# A nanobody against a helical face of hydroxyacylglutathione hydrolase

This site on hydroxyacylglutathione hydrolase from Pseudomonadota poses a problem of mixed chemistry. Its helices display nonpolar side chains next to charged ones, so a binder has to cover a greasy surface while accommodating the polar groups around it. All structures and binding outcomes here are computed predictions, not measurements.

Target sequence: MLSYNHSNFTVHQLPVLKDNYIYLIEAHASSALIVIDPAEAVSVRRACRELGKPLTHIFNTHHHWDHTDGNQSLKKDFGAVVIGAAHDAERIPGINLKVSEASPPLVDGLNIRVLDVAGHTRGHIAYLLDDALFCGDTLFGAGCGRLFEGTPAQMWQSLQKIAQLDGNTRIYCAHEYTLANLAFAVMVDPENSTLKERLARDSEKRQQDIPTIPSTIEIEKATNPFLRPLDAAFLSAYAAGKAVKPEALAVFTHIRQQKDHF

Starting nanobody: QVQLVESGGGMVQPGGSLRLSCAASGFTFRDYIMSWVRRAPGKGPEWVSVIFPRGGKTSYADSVEGRFTISRDNAKNTLYLQMNSLKPEDTALYYCARVGGEHYQDGKSYWGQGTQVTVSS

The predicted pose of the binder on its target:
């Protein structure tokens, strides 16, 4: 369990399954302890014992099993309140409270916003707490989620919403996919020296079994090929080189298609 | 268990050539993205090159492009780096690294012990 300090809370990162991350948010000014996307219950129970605190809330970004399988057991064990998107509620096991951008969850000691970030799934949301974004399977280190239920236009809109956050915002995504994503990224953005430096550093981290997550909005904008269409020079060069319309959505769509078939 | 064993390093004069090899075992080599990474004395790691499993797509660091060639022999489970027009700046410990699996979602990287390349007069 690795821990990351923020002004009003601490984030605890639990690596589980093959490549999932469960996050616990420990409030500083209240007794709130929130789990994000509990893929399993046993690791969460162990972490709660180590912290000496009972779980109070379960937040789901979306309905997939590797984000929700711990919901029912943890709800039973702690009486935790299960929170998920109103428009995804029927697929969230054990849901108690339905939230949206207009109706975010209220938790003592924490300022929480909800972002609608459809693309990977139709009902996908992200939770923003101050400078911490919990974005599930929408944005990864150097990647973005496959489009199971959404369109390229929906995902692009979602990624633009995320990219407008402060550059120092830490990105707590749900999977350790960064190294393989960076290997693809250097194929589509070959003149990006920042990207190549990230690949070297993250290769060393993963050799040492050190997480690459959290990352930041700043590094993702500079190196993530699914955010690079926001850069006018990259956009123009990619579009010309691939004979694609020089429009951000068209370039994003082409990059997503290239990765899906790569 | 995954094993990567580099060989072919040594001393060479500027302008010379070396061919590095990496023998891989303990995994289905043909399904993995493979990479070369180097560490010069007193410096952090530098990515050198990457090669994809099927299709053989490659990419290179700016400092080595046009001089180095990554290749693989999937029948022999071996990764190669042909290094031509070597410069003193190429002096480093060279590592063979496994980057990711067939679906590009394996989060763990494995490195060998490295092979030393020294380029000096």
């Amino acid at each position: 369990m690795l821990s990351y300090n923020h002004s009003n809370f601490t984030v605890h990162q639990l690596p589980v399954l093959k490549d999932n991350y469960i996050y616990l948010i420990e409030a500083h000014a209240s007794s709130a302890l929130i789990v994000i996307d509990p893929a399993e219950a046993v690791s969460v129970r162990r972490a709660c014992r180590e912290l000496g605190k009972p779980l109070t809330h379960i937040f789901n970004t979306h309905h997939h099993w590797d984000h929700t399988d711990g919901n029912q057991s943890l709800k039973k064990d702690f009486g935790a309140v299960v929170i998920g998107a109103a428009h995804d509620a029927e697929r969230i096991p054990g849901i108690n409270l339905k939230v949206s951008e207009a109706s975010p969850p209220l938790v003592d000691g924490l300022n929480i916003r909800v972002l609608d970030v459809a693309g990977h799934t139709r009902g996908h949301i992200a939770y923003l707490l101050d400078d911490a974004l919990f974005c599930g399977d929408t944005l990864f280190g150097a990647g973005c989620g496959r489009l199971f239920e959404g369109t390229p236009a929906q995902m692009w809109q979602s990624l633009q919403k995320i990219a407008q956050l402060d550059g120092n915002t830490r990105i707590y995504c749900a999977h350790e996919y960064t190294l393989a994503n960076l290997a693809f990224a250097v194929m589509v953005d070959p003149e990006n020296s920042t990207l190549k430096e990230r690949l070297a550093r993250d290769s060393e981290k993963r050799q040492q079994d050190i997480p690459t997550i959290p990352s930041t909005i700043e590094i993702e904008k500079a190196t993530n090929p699914f955010l690079r269409p926001l850069d006018a020079a990259f956009l123009s060069a990619y579009a010309a080189g691939k004979a694609v319309k020089p429009e951000a959505l068209a370039v994003f769509t082409h990059i997503r298609q290239q990765k899906d078939h790569f | 268990q995954v094993q990567l064993v580099e060989s072919g390093g040594g001393m060479v004069q500027p302008g010379g050539s070396l061919r590095l090899s990496c023998a891989a075992s303990g995994f289905t080599f043909r399904d993995y993205i493979m990479s070369w990474v180097r560490r010069a004395p007193g410096k952090g790691p530098e990515w050198v090159s990457v090669i994809f499993p099927r299709g053989g797509k490659t990419s290179y660091a700016d400092s080595v492009e046009g001089r180095f060639t990554i290749s693989r022999d999937n029948a022999k489970n071996t990764l190669y780096l042909q290094m031509n027009s070597l410069k003193p700046e190429d002096t480093a410990l060279y590592y063979c690294a496994r980057v990711g699996g067939e679906h590009y979602q394996d989060g763990k990287s494995y490195w060998g012990q490295g092979t030393q390349v020294t380029v000096s007069s």

Numbering is sequential along each chain and follows no antibody scheme. At the start, the binder's CDR2 lies over target A183, F184, M187 and F262, while CDR3 meets target L179 and R206. Each trial changes the template, meaning the best design so far.

## CDR2 and the base of CDR3

Trial 1 makes the change F52->L in CDR2, where the phenylalanine rests against target A183, F184, M187 and F262. From what the model says, this likely diminishes binding. Leucine reaches only M187 and F262 of that patch. Binder K57 also loses target F262, although the backbone of binder Y60 gains a hydrogen bond to target K196. The smaller side chain probably leaves nonpolar surface uncovered.

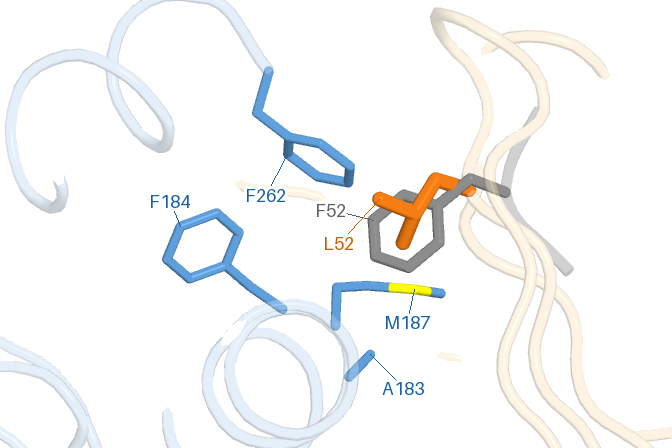
F52->L beside target A183, F184, M187 and F262, with the old side chain gray, the new one orange and target residues blue. Only one of the repeated predictions is pictured each time, with dashes for its possible hydrogen bonds; the description keeps to bonds found in a majority of the models.

Trial 2 tests S109->H in CDR3, at a serine lying against target R206. Relative to the template, the change is likely very detrimental to binding. No reliable bound arrangement emerges, so crowding by the larger ring is only a possible explanation.

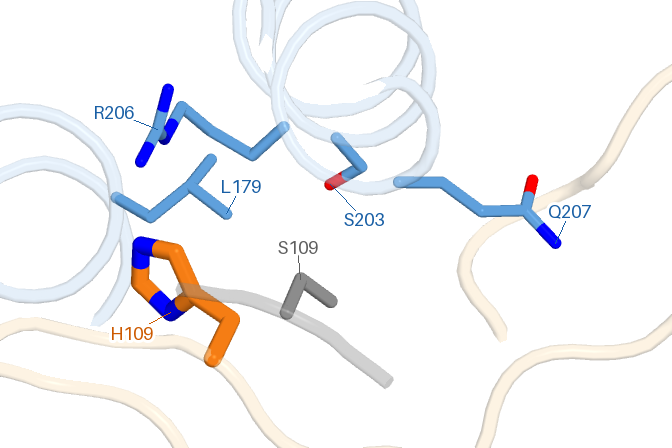
S109->H with target L179, S203, R206 and Q207.

Trial 3 logs T58->P, at a CDR2 threonine that just grazes target M187. Predicted affinity for the target: much worse. The model cannot place this variant with confidence. So faint a contact hardly explains the loss, but proline lacks a backbone NH and restricts the chain, which may distort the strand carrying binder K57 and S59.

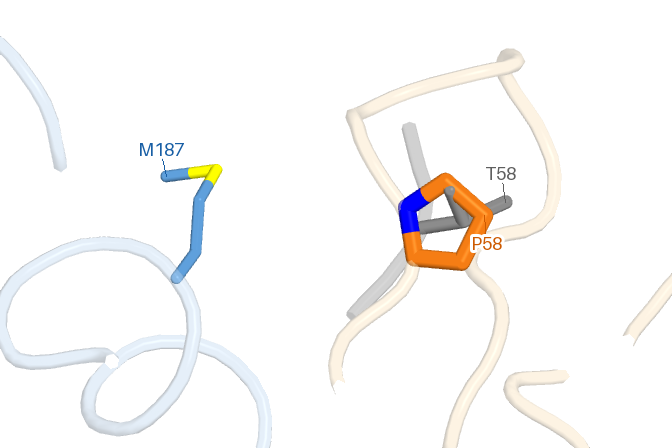
T58->P next to target M187.

## CDR3 beside target R206 and Q207

Trial 4 is K108->R, at a lysine in light contact with target R206. With arginine in place, predicted binding rises, and this variant becomes the template. The new side chain brushes both R206 and Q207 of the target. Its broad guanidinium group may offer more polar interactions at the same charge, though these slight contacts do not settle the reason.

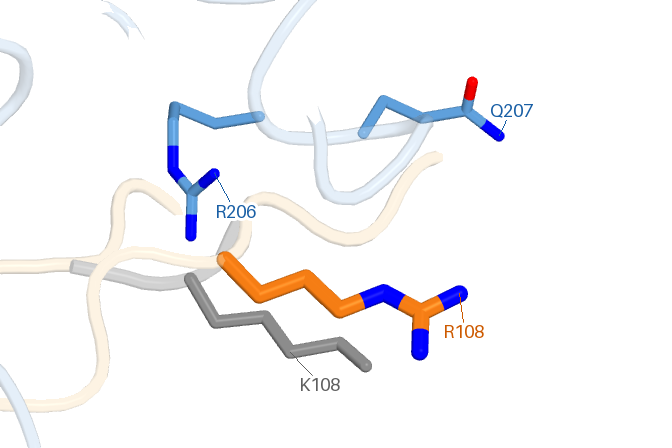
K108->R beside target R206 and Q207.

Trial 5 applies R108->W to that arginine at the edge of target R206 and Q207. On a quick pass through the prediction, it seems to hurt binding badly, and R108 stays. The complex is left uncertain. A rigid, largely nonpolar indole may suit this polar margin less well than either flexible cation.

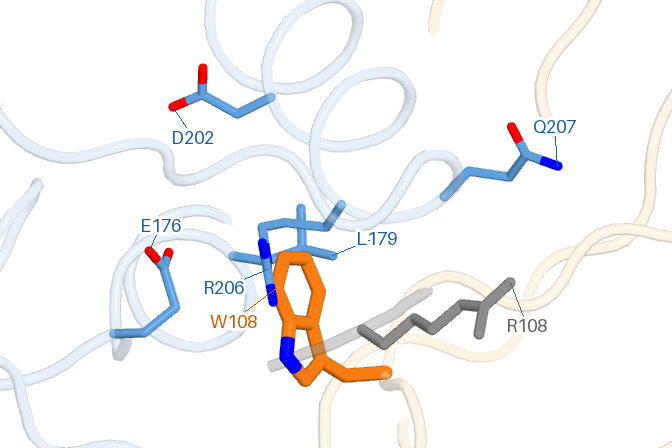
R108->W, with the variant laid onto the earlier design's pose, among target E176, L179, D202, R206 and Q207.

## CDR2 and the target's C-terminus

Trial 6 repeats F52->L on the template carrying R108, where the ring still covers target A183, F184, M187 and F262. The model says this likely diminishes binding sharply. Leucine again gives up target A183 and F184, and binder K57 again parts from target F262. The same pattern in both backgrounds suggests that the ring's reach matters.

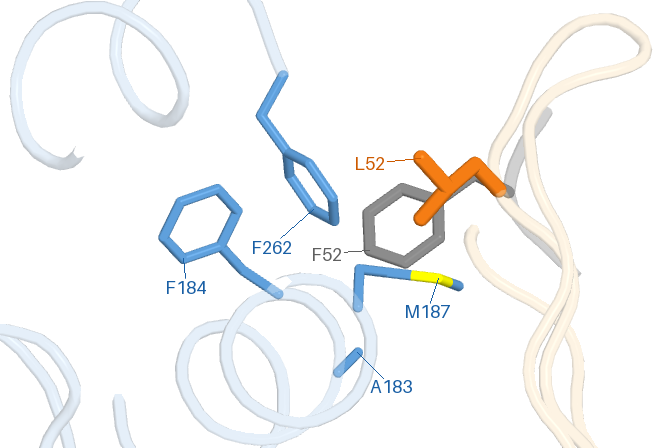
F52->L against target A183, F184, M187 and F262.

Trial 7 introduces G55->N at a CDR2 glycine with no lasting target contact. This is likely highly beneficial for binding relative to the template, and it is carried forward with R108. Asparagine only skims target F262, too little to explain so large a gain. A short polar side chain may suit the end of the target chain, or replacing glycine may steady the loop.

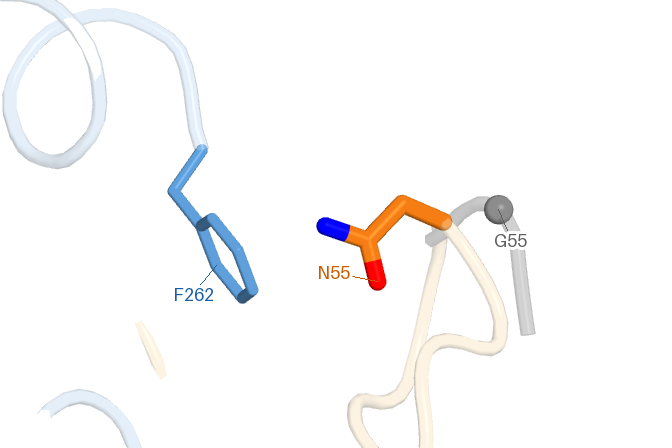
G55->N near target F262.

Trial 8 logs N55->R, replacing the asparagine that skims target F262. Modelled affinity: worsened, so N55 remains. Arginine forms a hydrogen bond to the backbone of target H261, but that bond may not repay the cost of ordering a long, charged side chain.

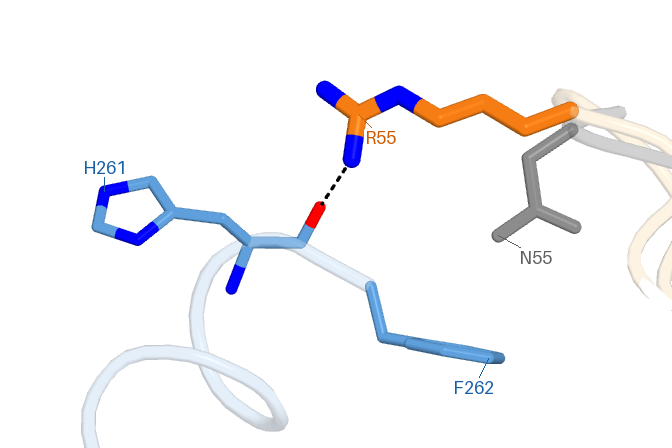
N55->R with target H261 and F262.

## Contacts with target R206, V186 and F262

Trial 9 makes the change S109->R. In this template, the serine sits against target R206, and their backbones share a hydrogen bond. With arginine in place, computed binding falls steeply. As with histidine, no dependable complex results, which suggests that the close approach of the backbones leaves room only for a small residue.

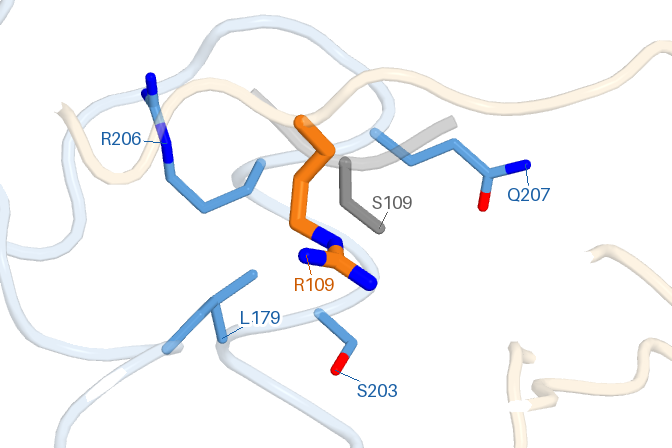
S109->R among target L179, S203, R206 and Q207.

Trial 10 tests S59->R in CDR2, where serine hydrogen-bonds to the backbone of target V186 and nestles against V186 and M187. A quick look at the prediction: the change seems to hurt binding severely. The binder has no trustworthy placement. Arginine probably cannot reproduce the short hydroxyl bond in the space available.

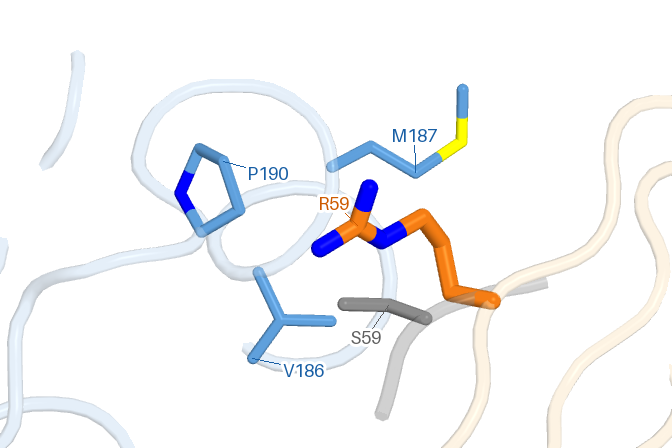
S59->R beside target V186, M187 and P190.

Trial 11 is K57->M, at a CDR2 lysine leaning on target F262. Going by the model, this likely weakens binding a great deal. There is no credible complex to inspect. Methionine keeps a long nonpolar chain but drops the charge, so the amine may matter, perhaps through attraction to the target's terminal carboxylate.

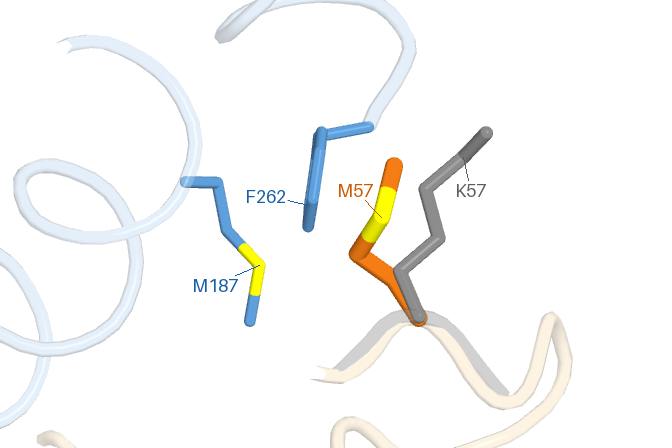
K57->M, with the variant laid onto the earlier design's pose, near target M187 and F262.

## CDR3 around target Y177

Trial 12 introduces G107->Y, at a glycine whose backbone hydrogen-bonds to target R206. Compared with the template, the change is likely detrimental to binding. Tyrosine keeps that bond and adds contacts with target D19, E176, Y177 and A180, so the contacts alone do not explain the decline. The ring may shield acidic groups from water without compensating them.

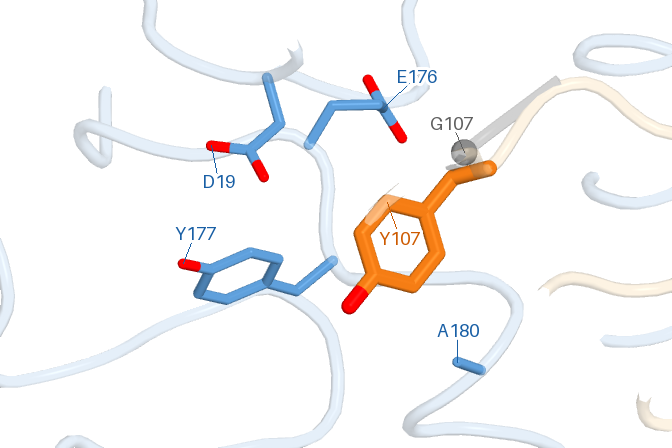
G107->Y with target D19, E176, Y177 and A180.

Trial 13 logs Y104->L. In the template, this tyrosine lies on target Y177, A180 and N181 and hydrogen-bonds to target N181 and K259. Expected affinity: roughly maintained, and the template keeps Y104. Leucine makes no persistent target contact, so the result is hard to explain from the interface. The tyrosine's interactions may bring little net benefit.

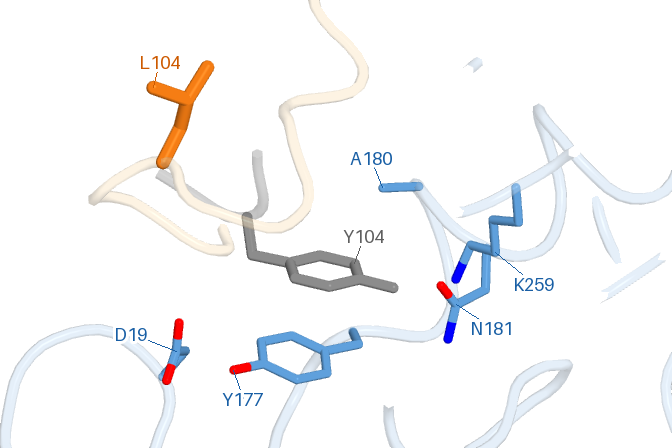
Y104->L among target D19, Y177, A180, N181 and K259.

## The nonpolar patch and its polar flank

Trial 14 applies F52->Y to the ring covering target A183, F184, M187 and F262. With the added hydroxyl in place, predicted binding falls a long way. The nanobody adopts a different pose, in which its Y52 contacts and hydrogen-bonds to target H64 and E149. The original patch probably accommodates a hydroxyl poorly. Together with the leucine results, this points to a need for a ring that is both broad and nonpolar.

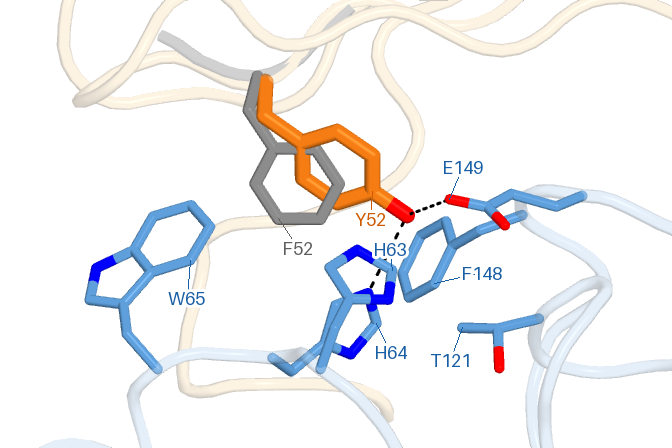
F52->Y, with the old binder laid onto the new pose, near target H63, H64, W65, T121, F148 and E149.

Trial 15 tests S59->F, at the serine that touches target V186 and M187 and bonds to the V186 backbone. On a quick pass, it seems to hurt modelled binding greatly. The model finds no convincing way to seat the binder. Both charged and nonpolar replacements fare badly here, suggesting that bulk, loss of the hydroxyl, or both are responsible.

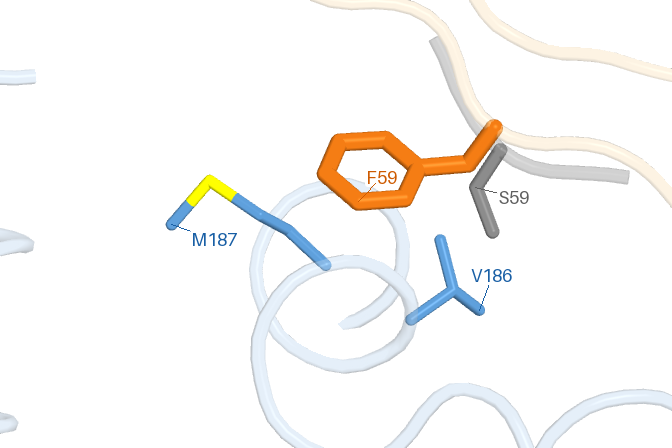
S59->F beside target V186 and M187.

Trial 16 makes the change G107->S, at the glycine linked through its backbone to target R206. From what the model says, this likely enhances binding, and it enters the template. Serine keeps the backbone bond, adds a further hydrogen bond to target R206 and touches target E176. Unlike tyrosine, it seems small enough to supply a polar partner without crowding these charged residues.

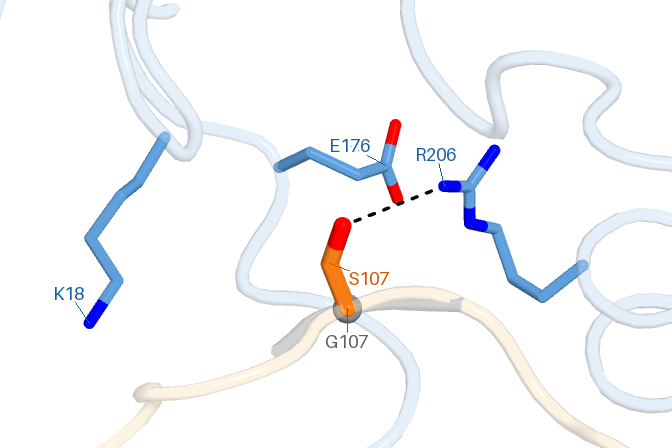
G107->S with target K18, E176 and R206.

## The whole interface

The best design in the series combines G55->N, G107->S and K108->R. It is predicted to bind far better than the start, with a confidently modelled interface.

Final nanobody: QVQLVESGGGMVQPGGSLRLSCAASGFTFRDYIMSWVRRAPGKGPEWVSVIFPRNGKTSYADSVEGRFTISRDNAKNTLYLQMNSLKPEDTALYYCARVGGEHYQDSRSYWGQGTQVTVSS

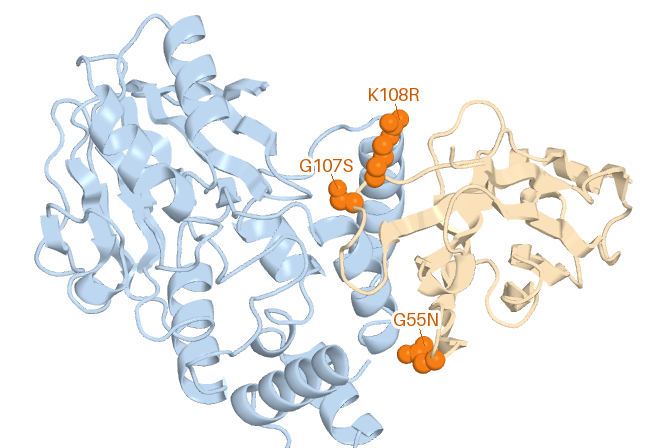
The whole final complex, with the target pale blue, the binder pale orange and side chains that differ from the start as orange spheres.

In CDR2, the predictions favor phenylalanine at 52 over the target's nonpolar patch, supported by lysine at 57 and a small hydroxyl side chain at 59. They prefer asparagine at 55, which in the final complex hydrogen-bonds to the backbone of target F262.

In CDR3, they favor serines at 107 and 109 against target R206. Between these they prefer arginine at 108, which in the final complex bonds to the backbone of target Q207 and contacts target D209. Binder position 104 tolerates leucine as well as tyrosine.

The framework also forms part of the modelled interface, though no trial tests it. Binder W47 covers target V186, K196, L199 and A200, and binder W111 lies on target S203, E204 and Q207. Binder R39 and D62 form salt bridges with target E204 and K196, respectively.

The predictions disfavor bulky residues at binder positions 59, 107 and 109, leucine or tyrosine at 52, arginine at 55, methionine at 57, proline at 58 and tryptophan at 108. Overall, they favor a nonpolar ring on the greasy patch and compact polar side chains where the chains run close together.